# Shaping a minibinder against a biotin/lipoate ligase family protein

Near the end of the target chain, a phenylalanine projects from a β-strand into a cluster of the binder's hydrophobic side chains. The target is a biotin/lipoate A/B protein ligase family protein from Corynebacterium, possibly just one domain of it, and the binder is an 86-residue miniprotein.

Target sequence: MFTTTLWRLTSHDPLRNLAFERYLFDSLGHKEAAVLMWRNNPAVMVGRAQNPWYEANTEFLHSHNIPLFRRISGGGTVYHDLGNLNFTFMA

Starting binder: MEQVFPLSELRPLSISFRLPEEDKRRVYEAFEEIFRTMDVEAIVVRISYDPERGVYRLVIDFIDADGNVMRLEAEGPEAEMDVERR

This is the structural model for those sequences.
């Protein structure tokens, strides 16, 4: 049986939210799980193993003040804004 | 594509889905109800695309140790699912 906590974040700051996602994942113990739900202001997210200089048009992002962040999950590069509901399942 | 994730083996699984504000609220409420009423042991995630309607469909089945299932469904124009790699 798992003890699952549900986290609905109120911050839209991608840096805080990604840091919390990592902190929460690292803090889970035996038979603990979490669901993290968040939304972010406009940002580009790159996968954990990706090189952002190859994955994103950095000149375009800079000119539009869109920050770029690395996430703990794999996968490709994605754009997020408040129209995206994000949720991460962890155990 | 359908994937089964037992919580005992779950690496961080991230889903991003574009939804109208009304549907975001419904998804929040569904998560709260499911985890309030069920001791989830596994999830089954399906994301599919309907080209005629131009939408992605997300279906998540939440499964307890007894095999009871609760289901969350949503549709939207964009979807992504990623699993952490080591």
């Amino acid at each position: 049986m798992f003890t699952t906590t549900l986290w609905r974040l109120t911050s839209h700051d991608p840096l805080r939210n990604l840091a919390f996602e990592r902190y929460l994942f690292d803090s889970l113990g035996h038979k603990e799980a979490a669901v993290l739900m968040w939304r972010n202001n406009p940002a580009v997210m790159v996968g954990r193993a990706q090189n952002p200089w190859y994955e994103a048009n950095t000149e375009f992002l800079h000119s539009h003040n869109i920050p770029l962040f690395r996430r703990i999950s794999g996968g490709g590069t994605v754009y997020h804004d408040l129209g995206n509901l994000n949720f991460t399942f962890m155990a | 594509m359908e994937q089964v994730f037992p919580l005992s083996e779950l690496r961080p699984l991230s889903i991003s889905f574009r939804l109208p504000e009304e549907d975001k609220r419904r998804v929040y409420e569904a998560f709260e109800e499911i985890f309030r009423t069920m001791d989830v042991e596994a999830i089954v995630v399906r994301i599919s695309y309907d080209p005629e309607r131009g939408v992605y469909r997300l279906v998540i089945d939440f499964i307890d140790a007894d095999g009871n299932v609760m289901r969350l469904e949503a549709e939207g124009p964009e979807a992504e699912m990623d699993v952490e790699r080591r």

All structures and changes in binding described here come from computation, not experiment.

That phenylalanine is target F89. The binder's second strand pairs with the stretch leading up to it, through backbone hydrogen bonds to target G83, L85, F87 and F89. The binder's first helix covers target L6, V35 and M37, while acidic residues on its sixth strand meet target R48 and R71. Each step makes substitutions in the incumbent, the best design so far.

## Step 1: V27A and F31Y

With V27A and F31Y in the helix, predicted binding is weaker. Binder F31 lies among target L6, V35, M37, F87 and F89. Tyrosine hydrogen-bonds to the backbone of target W7 and V35 but loses L6 and F89, while A27 hardly reaches target L85, which valine contacts. Accommodating the hydroxyl may disturb hydrophobic packing, though the pair does not separate the causes. Neither is kept.

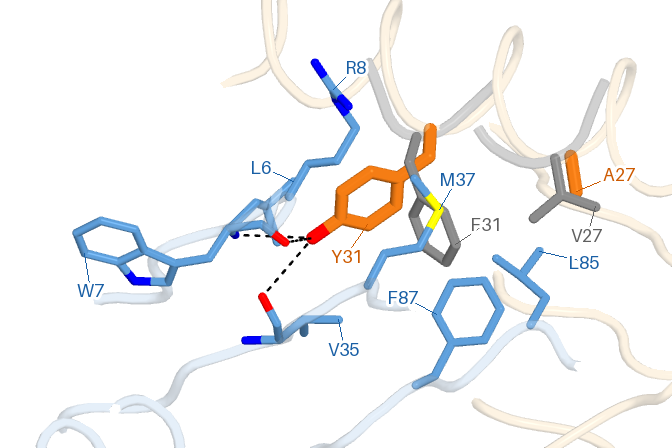
F31Y and V27A near target L6, W7, V35, M37 and L85, with the old binder overlaid on the new pose, old side chains gray, new ones orange and target residues blue. In every panel, a dashed line is a polar contact in that particular model; the discussion ignores those that don't recur across predictions.

## Step 2: I15V

I15V gives a predicted loss. Binder I15, in the pairing strand, contacts target F87 through both backbone and side chain. Valine is only one carbon smaller, yet the model cannot place this variant with confidence, so there are no reliable new contacts to explain the result. Isoleucine stays.

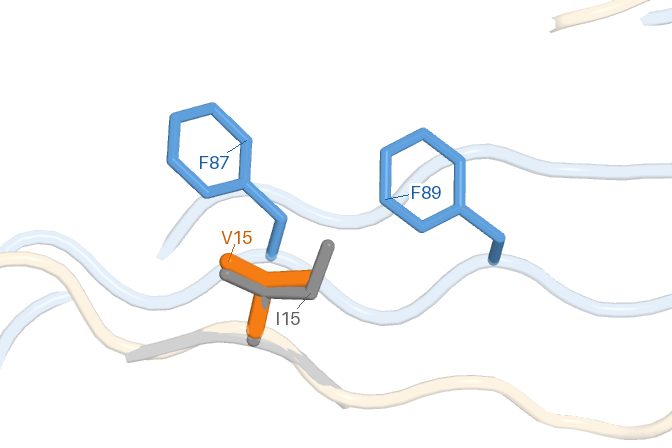
I15V beside target F87 and F89.

## Step 3: S8W and F17S

A binder carrying S8W and F17S is less likely to bind, by the model. In the incumbent, loop residue S8 touches target F2, and F17 pairs with the backbone of target L85. The variant's pose is too uncertain to interpret. Serine may support the strand poorly, or tryptophan may crowd the loop. Both are discarded.

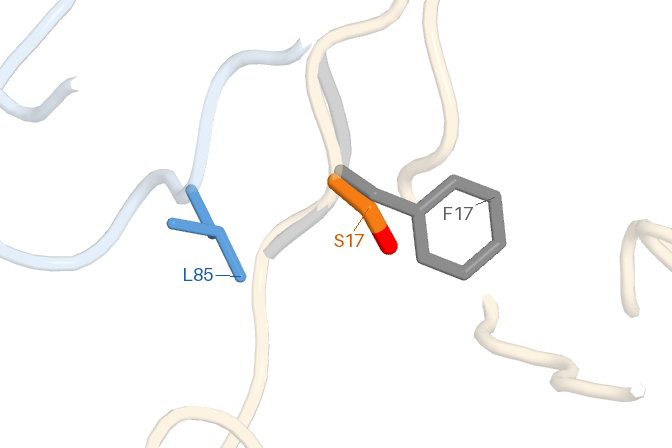
F17S beside target L85.

## Step 4: D82H

D82H leaves predicted binding about the same. Binder D82 forms a salt bridge with target R71 and rests against G74 and G75. Histidine only brushes R71, and binder E80 also loses its bridge to that arginine. These charge pairs appear dispensable, perhaps because water competes for them. The starting design remains the incumbent.

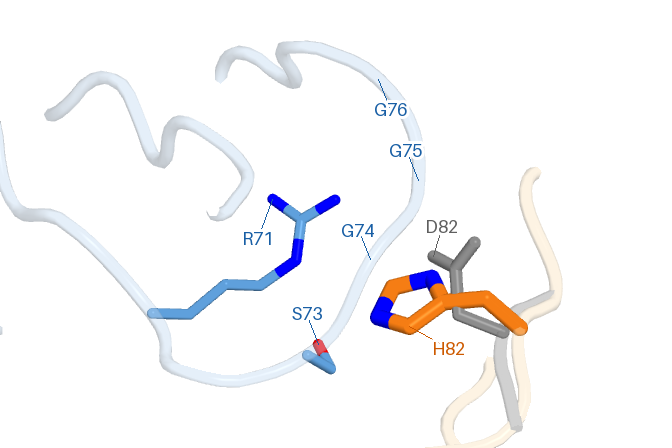
D82H near target R71 and the S73 to G76 loop.

## Step 5: F17I and D82H

When F17I accompanies D82H, the modelled interaction gets stronger. Binder I17 keeps the backbone bond to target L85. H82 now hydrogen-bonds to target R71 and lies against G75, while binder E80 trades its R71 bridge for a hydrogen bond to target H80.

Since D82H alone makes little difference, F17I probably supplies the gain, by itself or together with histidine. Its own contacts are unchanged, so an aliphatic side chain may simply seat the strand better. Both substitutions enter the incumbent.

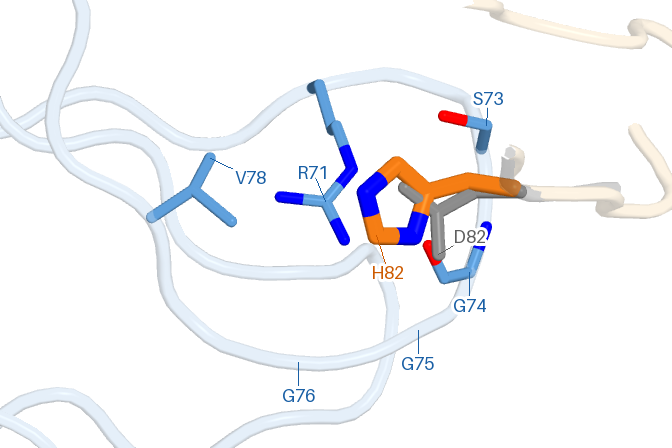
D82H with target R71, S73 to G76 and V78.

## Step 6: Y28V and H82D

Y28V with the reversal H82D produces no clear predicted change. Valine at binder position 28 reaches target R8, M37 and L85, just as tyrosine does, and binder E32 gains a salt bridge to R8. The restored aspartate merely grazes target R71 and the adjoining loop, suggesting that histidine's hydrogen bond is not essential. The incumbent retains Y28 and H82.

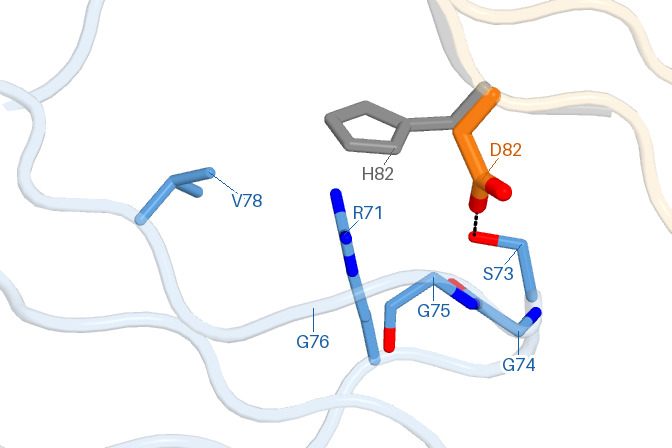
H82D with target R71, S73 to G76 and V78.

## Step 7: P12L

The P12L variant is predicted to bind better. Binder P12 sits near the start of the pairing strand, against target F25 and I72. Leucine keeps both and also reaches S73 and T88. Next door, binder R11 gains a backbone hydrogen bond to target A91, although binder L10 lets go of the target's last residues.

Proline lacks an amide hydrogen and restricts the backbone, so replacing it plausibly lets the pairing extend while adding hydrophobic surface. L12 is carried forward.

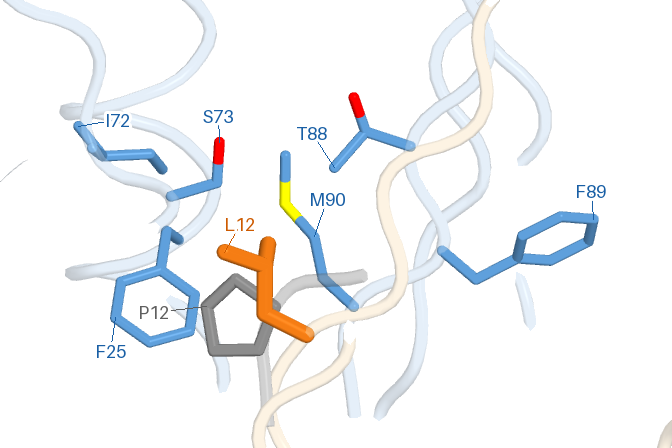
P12L among target F25, I72, S73 and T88.

## Step 8: F31I and E84D

Predicted binding holds steady with F31I and E84D. Isoleucine at binder position 31 retains target M37 and F87 but gives up V35 and F89. The shorter acid at binder position 84 still bridges to target R48. The helix thus seems to tolerate a smaller hydrophobic residue here, but neither substitution is adopted.

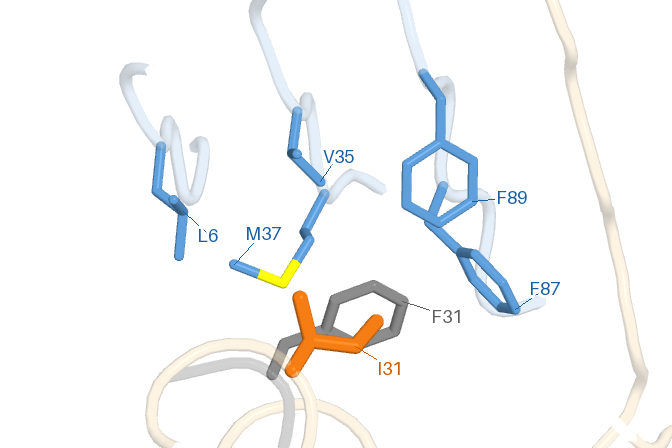
F31I among target L6, V35, M37, F87 and F89.

## Step 9: V27A

On its own, V27A is neutral in the prediction. Binder V27 contacts target L85, whereas alanine contacts F87, and binder L58 loses its hold on F87. This tolerance points to F31Y as the likelier cause of the loss in step 1, although the incumbent has changed since then. V27 stays.

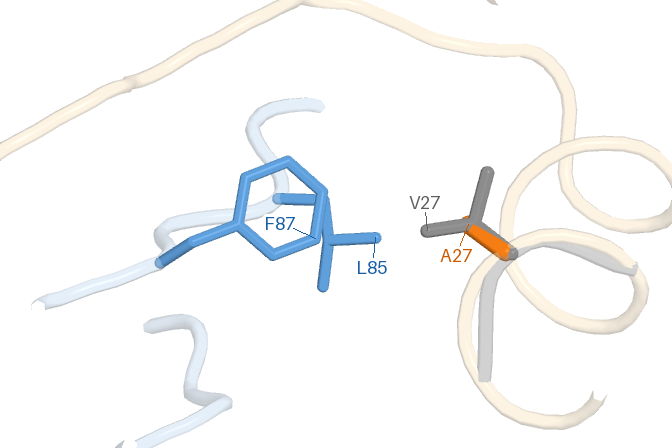
V27A beside target L85 and F87.

## Step 10: S14E and F35Q

S14E and F35Q together bring a predicted gain. In the pairing strand, binder S14 makes only glancing contact with target S73, F87 and T88. The longer glutamate hydrogen-bonds to S73 and lies against T88, despite the like charge of target E21 nearby. In the helix, binder F35 rests on target T4 and V35, whereas glutamine contacts target L6 and hydrogen-bonds to its backbone.

Both new side chains find polar partners, which may explain the gain, but neither can be credited separately. Both join the incumbent.

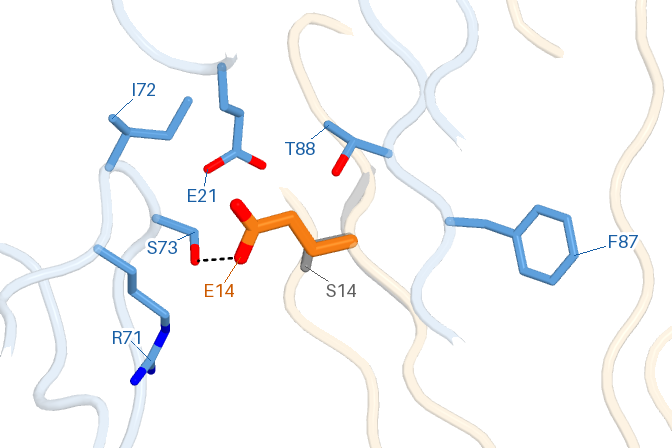
S14E near target E21, S73, F87 and T88.

## Step 11: I15V and K24Q

The modelled interaction is about as strong with I15V and K24Q. Binder V15 preserves the backbone bond to target F87. In the helix, K24 lies close to target R39, another positive charge. Glutamine hydrogen-bonds to that arginine instead and moves its backbone partner from target G83 to L82. Binder Y28 loses its own bond to R39, which may offset any benefit. The incumbent is unchanged.

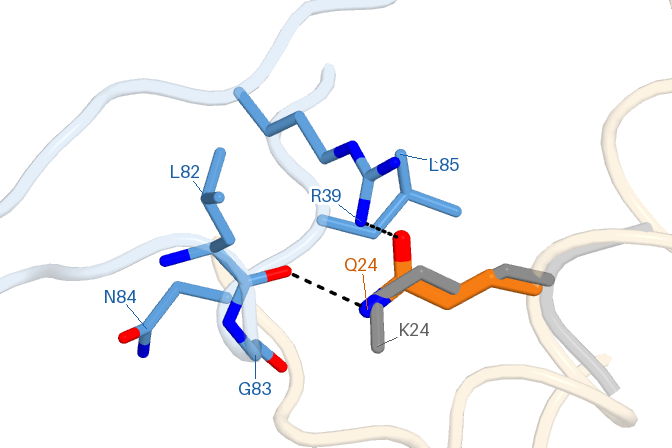
K24Q near target R39 and L82 to L85.

## Step 12: I17L and L58I

I17L with L58I makes little difference to predicted binding. Binder L17 maintains the backbone bond to target L85, so β-branching seems unnecessary there. In the fourth strand, I58 lacks leucine's steady contact with target F87, but binder V27 now reaches that ring, perhaps compensating. Neither substitution is retained.

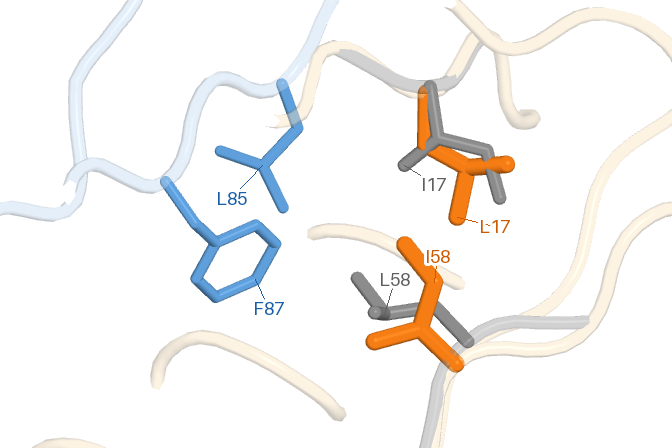
I17L and L58I near target L85 and F87.

## Step 13: I15V and E41R

With I15V and E41R, the design is about as likely to bind, by the model. Binder V15 again pairs with target F87. In the third strand, R41 touches target M1 and bonds to the F2 backbone as glutamate does, so charge appears unimportant there. Both substitutions are set aside.

Valine at position 15 is tolerated here, unlike in step 2. The improved interface may be better able to absorb a small change.

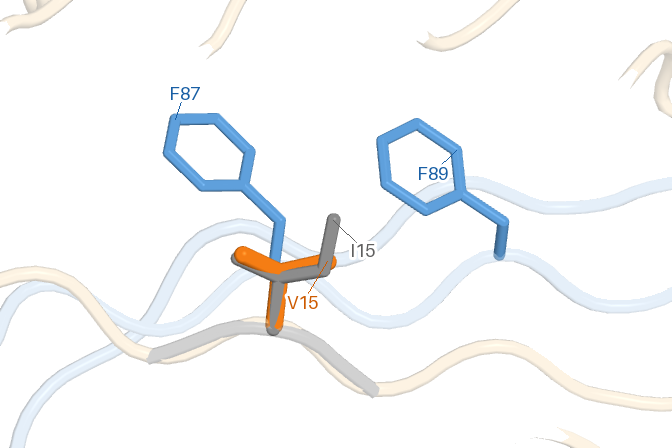
I15V beside target F87 and F89.

## Step 14: I17V and E41L

I17V and E41L yield neither a predicted gain nor a loss. Binder V17 keeps the backbone bond to target L85, and L41 keeps the contacts with target M1 and F2. Acidic, basic and hydrophobic residues all serve at position 41, as expected when the main chain does much of the work. The incumbent stands.

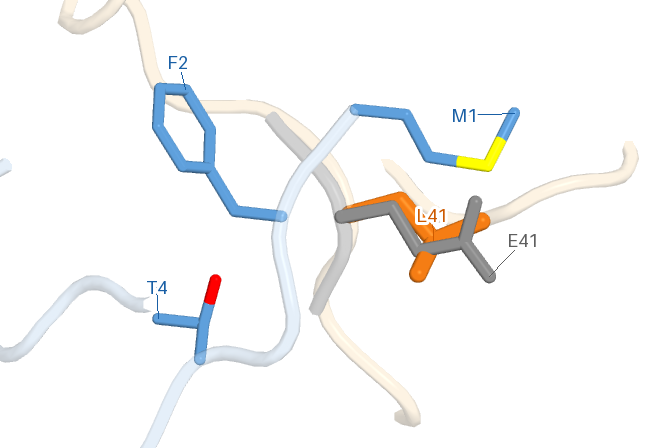
E41L beside target M1, F2 and T4.

## Step 15: E14H and V40W

The modelled interaction gets weaker with E14H and V40W. Histidine at binder position 14 gives up the hydrogen bond to target S73, instead bonding to T88 and touching N86. Binder V40, in a loop, nestles against target T4 and L6 and hydrogen-bonds to T4 through its backbone. Tryptophan only skims this surface, perhaps because it is too bulky to settle in. Either substitution could be responsible, and both are dropped.

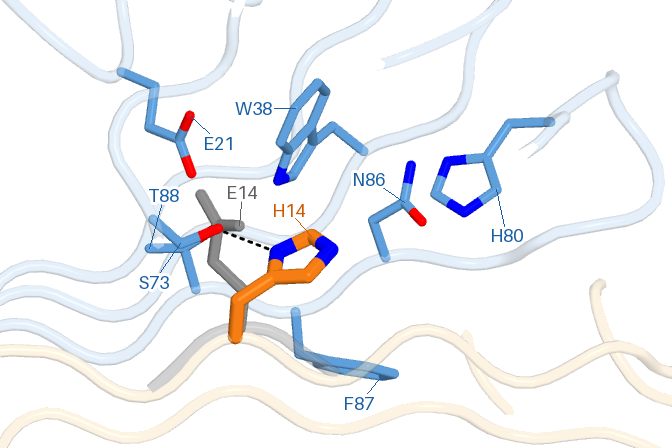
E14H near target E21, S73, N86 and T88.

## Step 16: L7E and E80I

The design with L7E and E80I is predicted to bind worse. Binder L7 lies between target F2 and A91, and glutamate leaves both for A33. Isoleucine at binder position 80 keeps target V78 but cannot hydrogen-bond to target H80 as glutamate does. Binder S16 loses H80 as well. Putting a charge in a hydrophobic spot and removing a polar partner are both plausible costs. Neither substitution is kept.

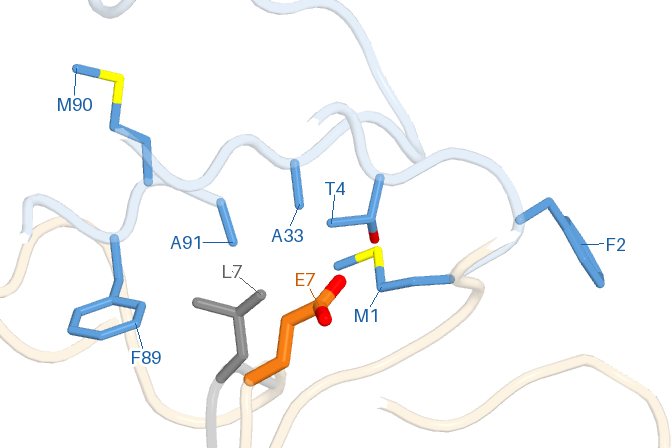
L7E near target F2, A33 and A91.

## Step 17: K24Q and Y28R

Predicted binding barely moves with K24Q and Y28R. Binder Q24 again replaces a like-charge encounter with a hydrogen bond to target R39. R28 keeps tyrosine's contacts with target R8 and M37, but loses L85 and the bond to R39, and puts positive charge near both arginines. The effects may cancel, though K24Q shows no benefit in step 11 either. The incumbent keeps K24 and Y28.

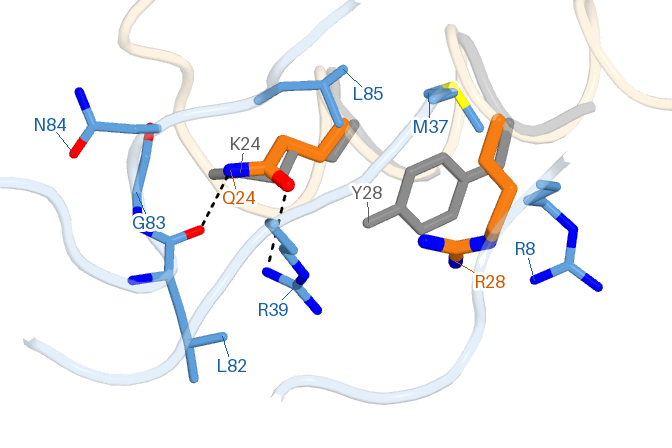
K24Q and Y28R near target R8, M37, R39 and L85.

## Step 18: R18K and E84D

R18K and E84D leave the modelled interaction much as it is. Lysine at binder position 18 reproduces arginine's salt bridge to target D81 and hydrogen bond to N84. Binder D84 this time scarcely reaches target R48, losing glutamate's salt bridge, while binder E14 gains one with target R71. Such charge pairs seem able to rearrange at little cost. Neither substitution is adopted.

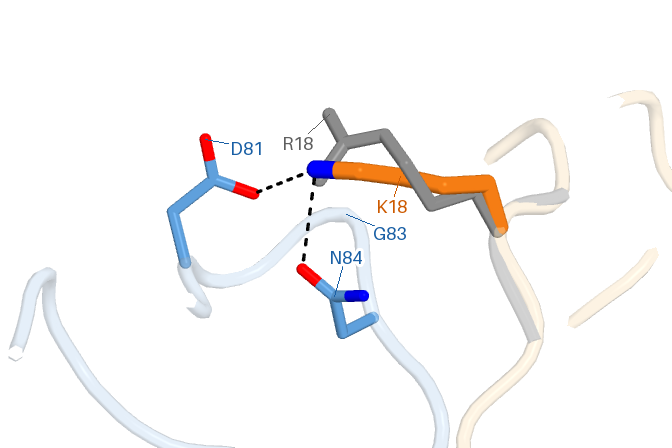
R18K beside target D81, G83 and N84.

## The resulting design

The best design is the incumbent from step 10, carrying P12L, S14E, F17I, F35Q and D82H. Its predicted binding is far stronger than that of the starting design, and the model is confident of its interface.

Final binder: MEQVFPLSELRLLEISIRLPEEDKRRVYEAFEEIQRTMDVEAIVVRISYDPERGVYRLVIDFIDADGNVMRLEAEGPEAEMHVERR

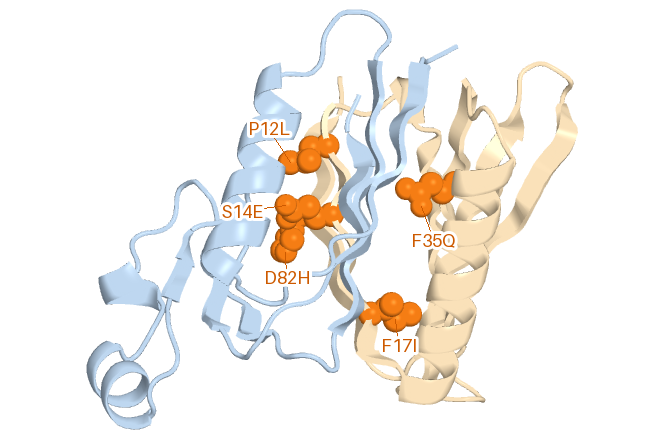
The final complex, with the target pale blue, the binder pale orange and side chains that differ from the start as orange spheres.

## What this target wants

The predictions favor a binder strand, residues 11 to 19, paired with the target from G83 to A91. Along it they prefer leucine to proline at 12, facing target F25 and I72, and accept isoleucine, leucine or valine at 17. Isoleucine is the safer choice at 15. Polar residues suit the intervening positions: serine at 16 by target H80, N84 and N86, and a positive charge at 18 opposite target D81.

Hydrophobic binder residues, including L13, I43 and I60, cover target F87 and F89, while phenylalanine or isoleucine at 31 meets target M37. Glutamate at 14 and glutamine at 35 are favored as a pair, hydrogen-bonding to target S73 and the L6 backbone. Binder positions 24, 27, 28, 41, 82 and 84 are more permissive, and the salt bridges to target R48 and R71 appear optional.

The substitutions to avoid are mostly known from pairs, so each is only a suspect: tyrosine at 31, serine at 17, histidine at 14, tryptophan at 8 or 40, glutamate at 7 and isoleucine at 80. Overall, the model favors well-seated strand pairing, with nonpolar packing over the target's phenylalanines and polar partners alongside.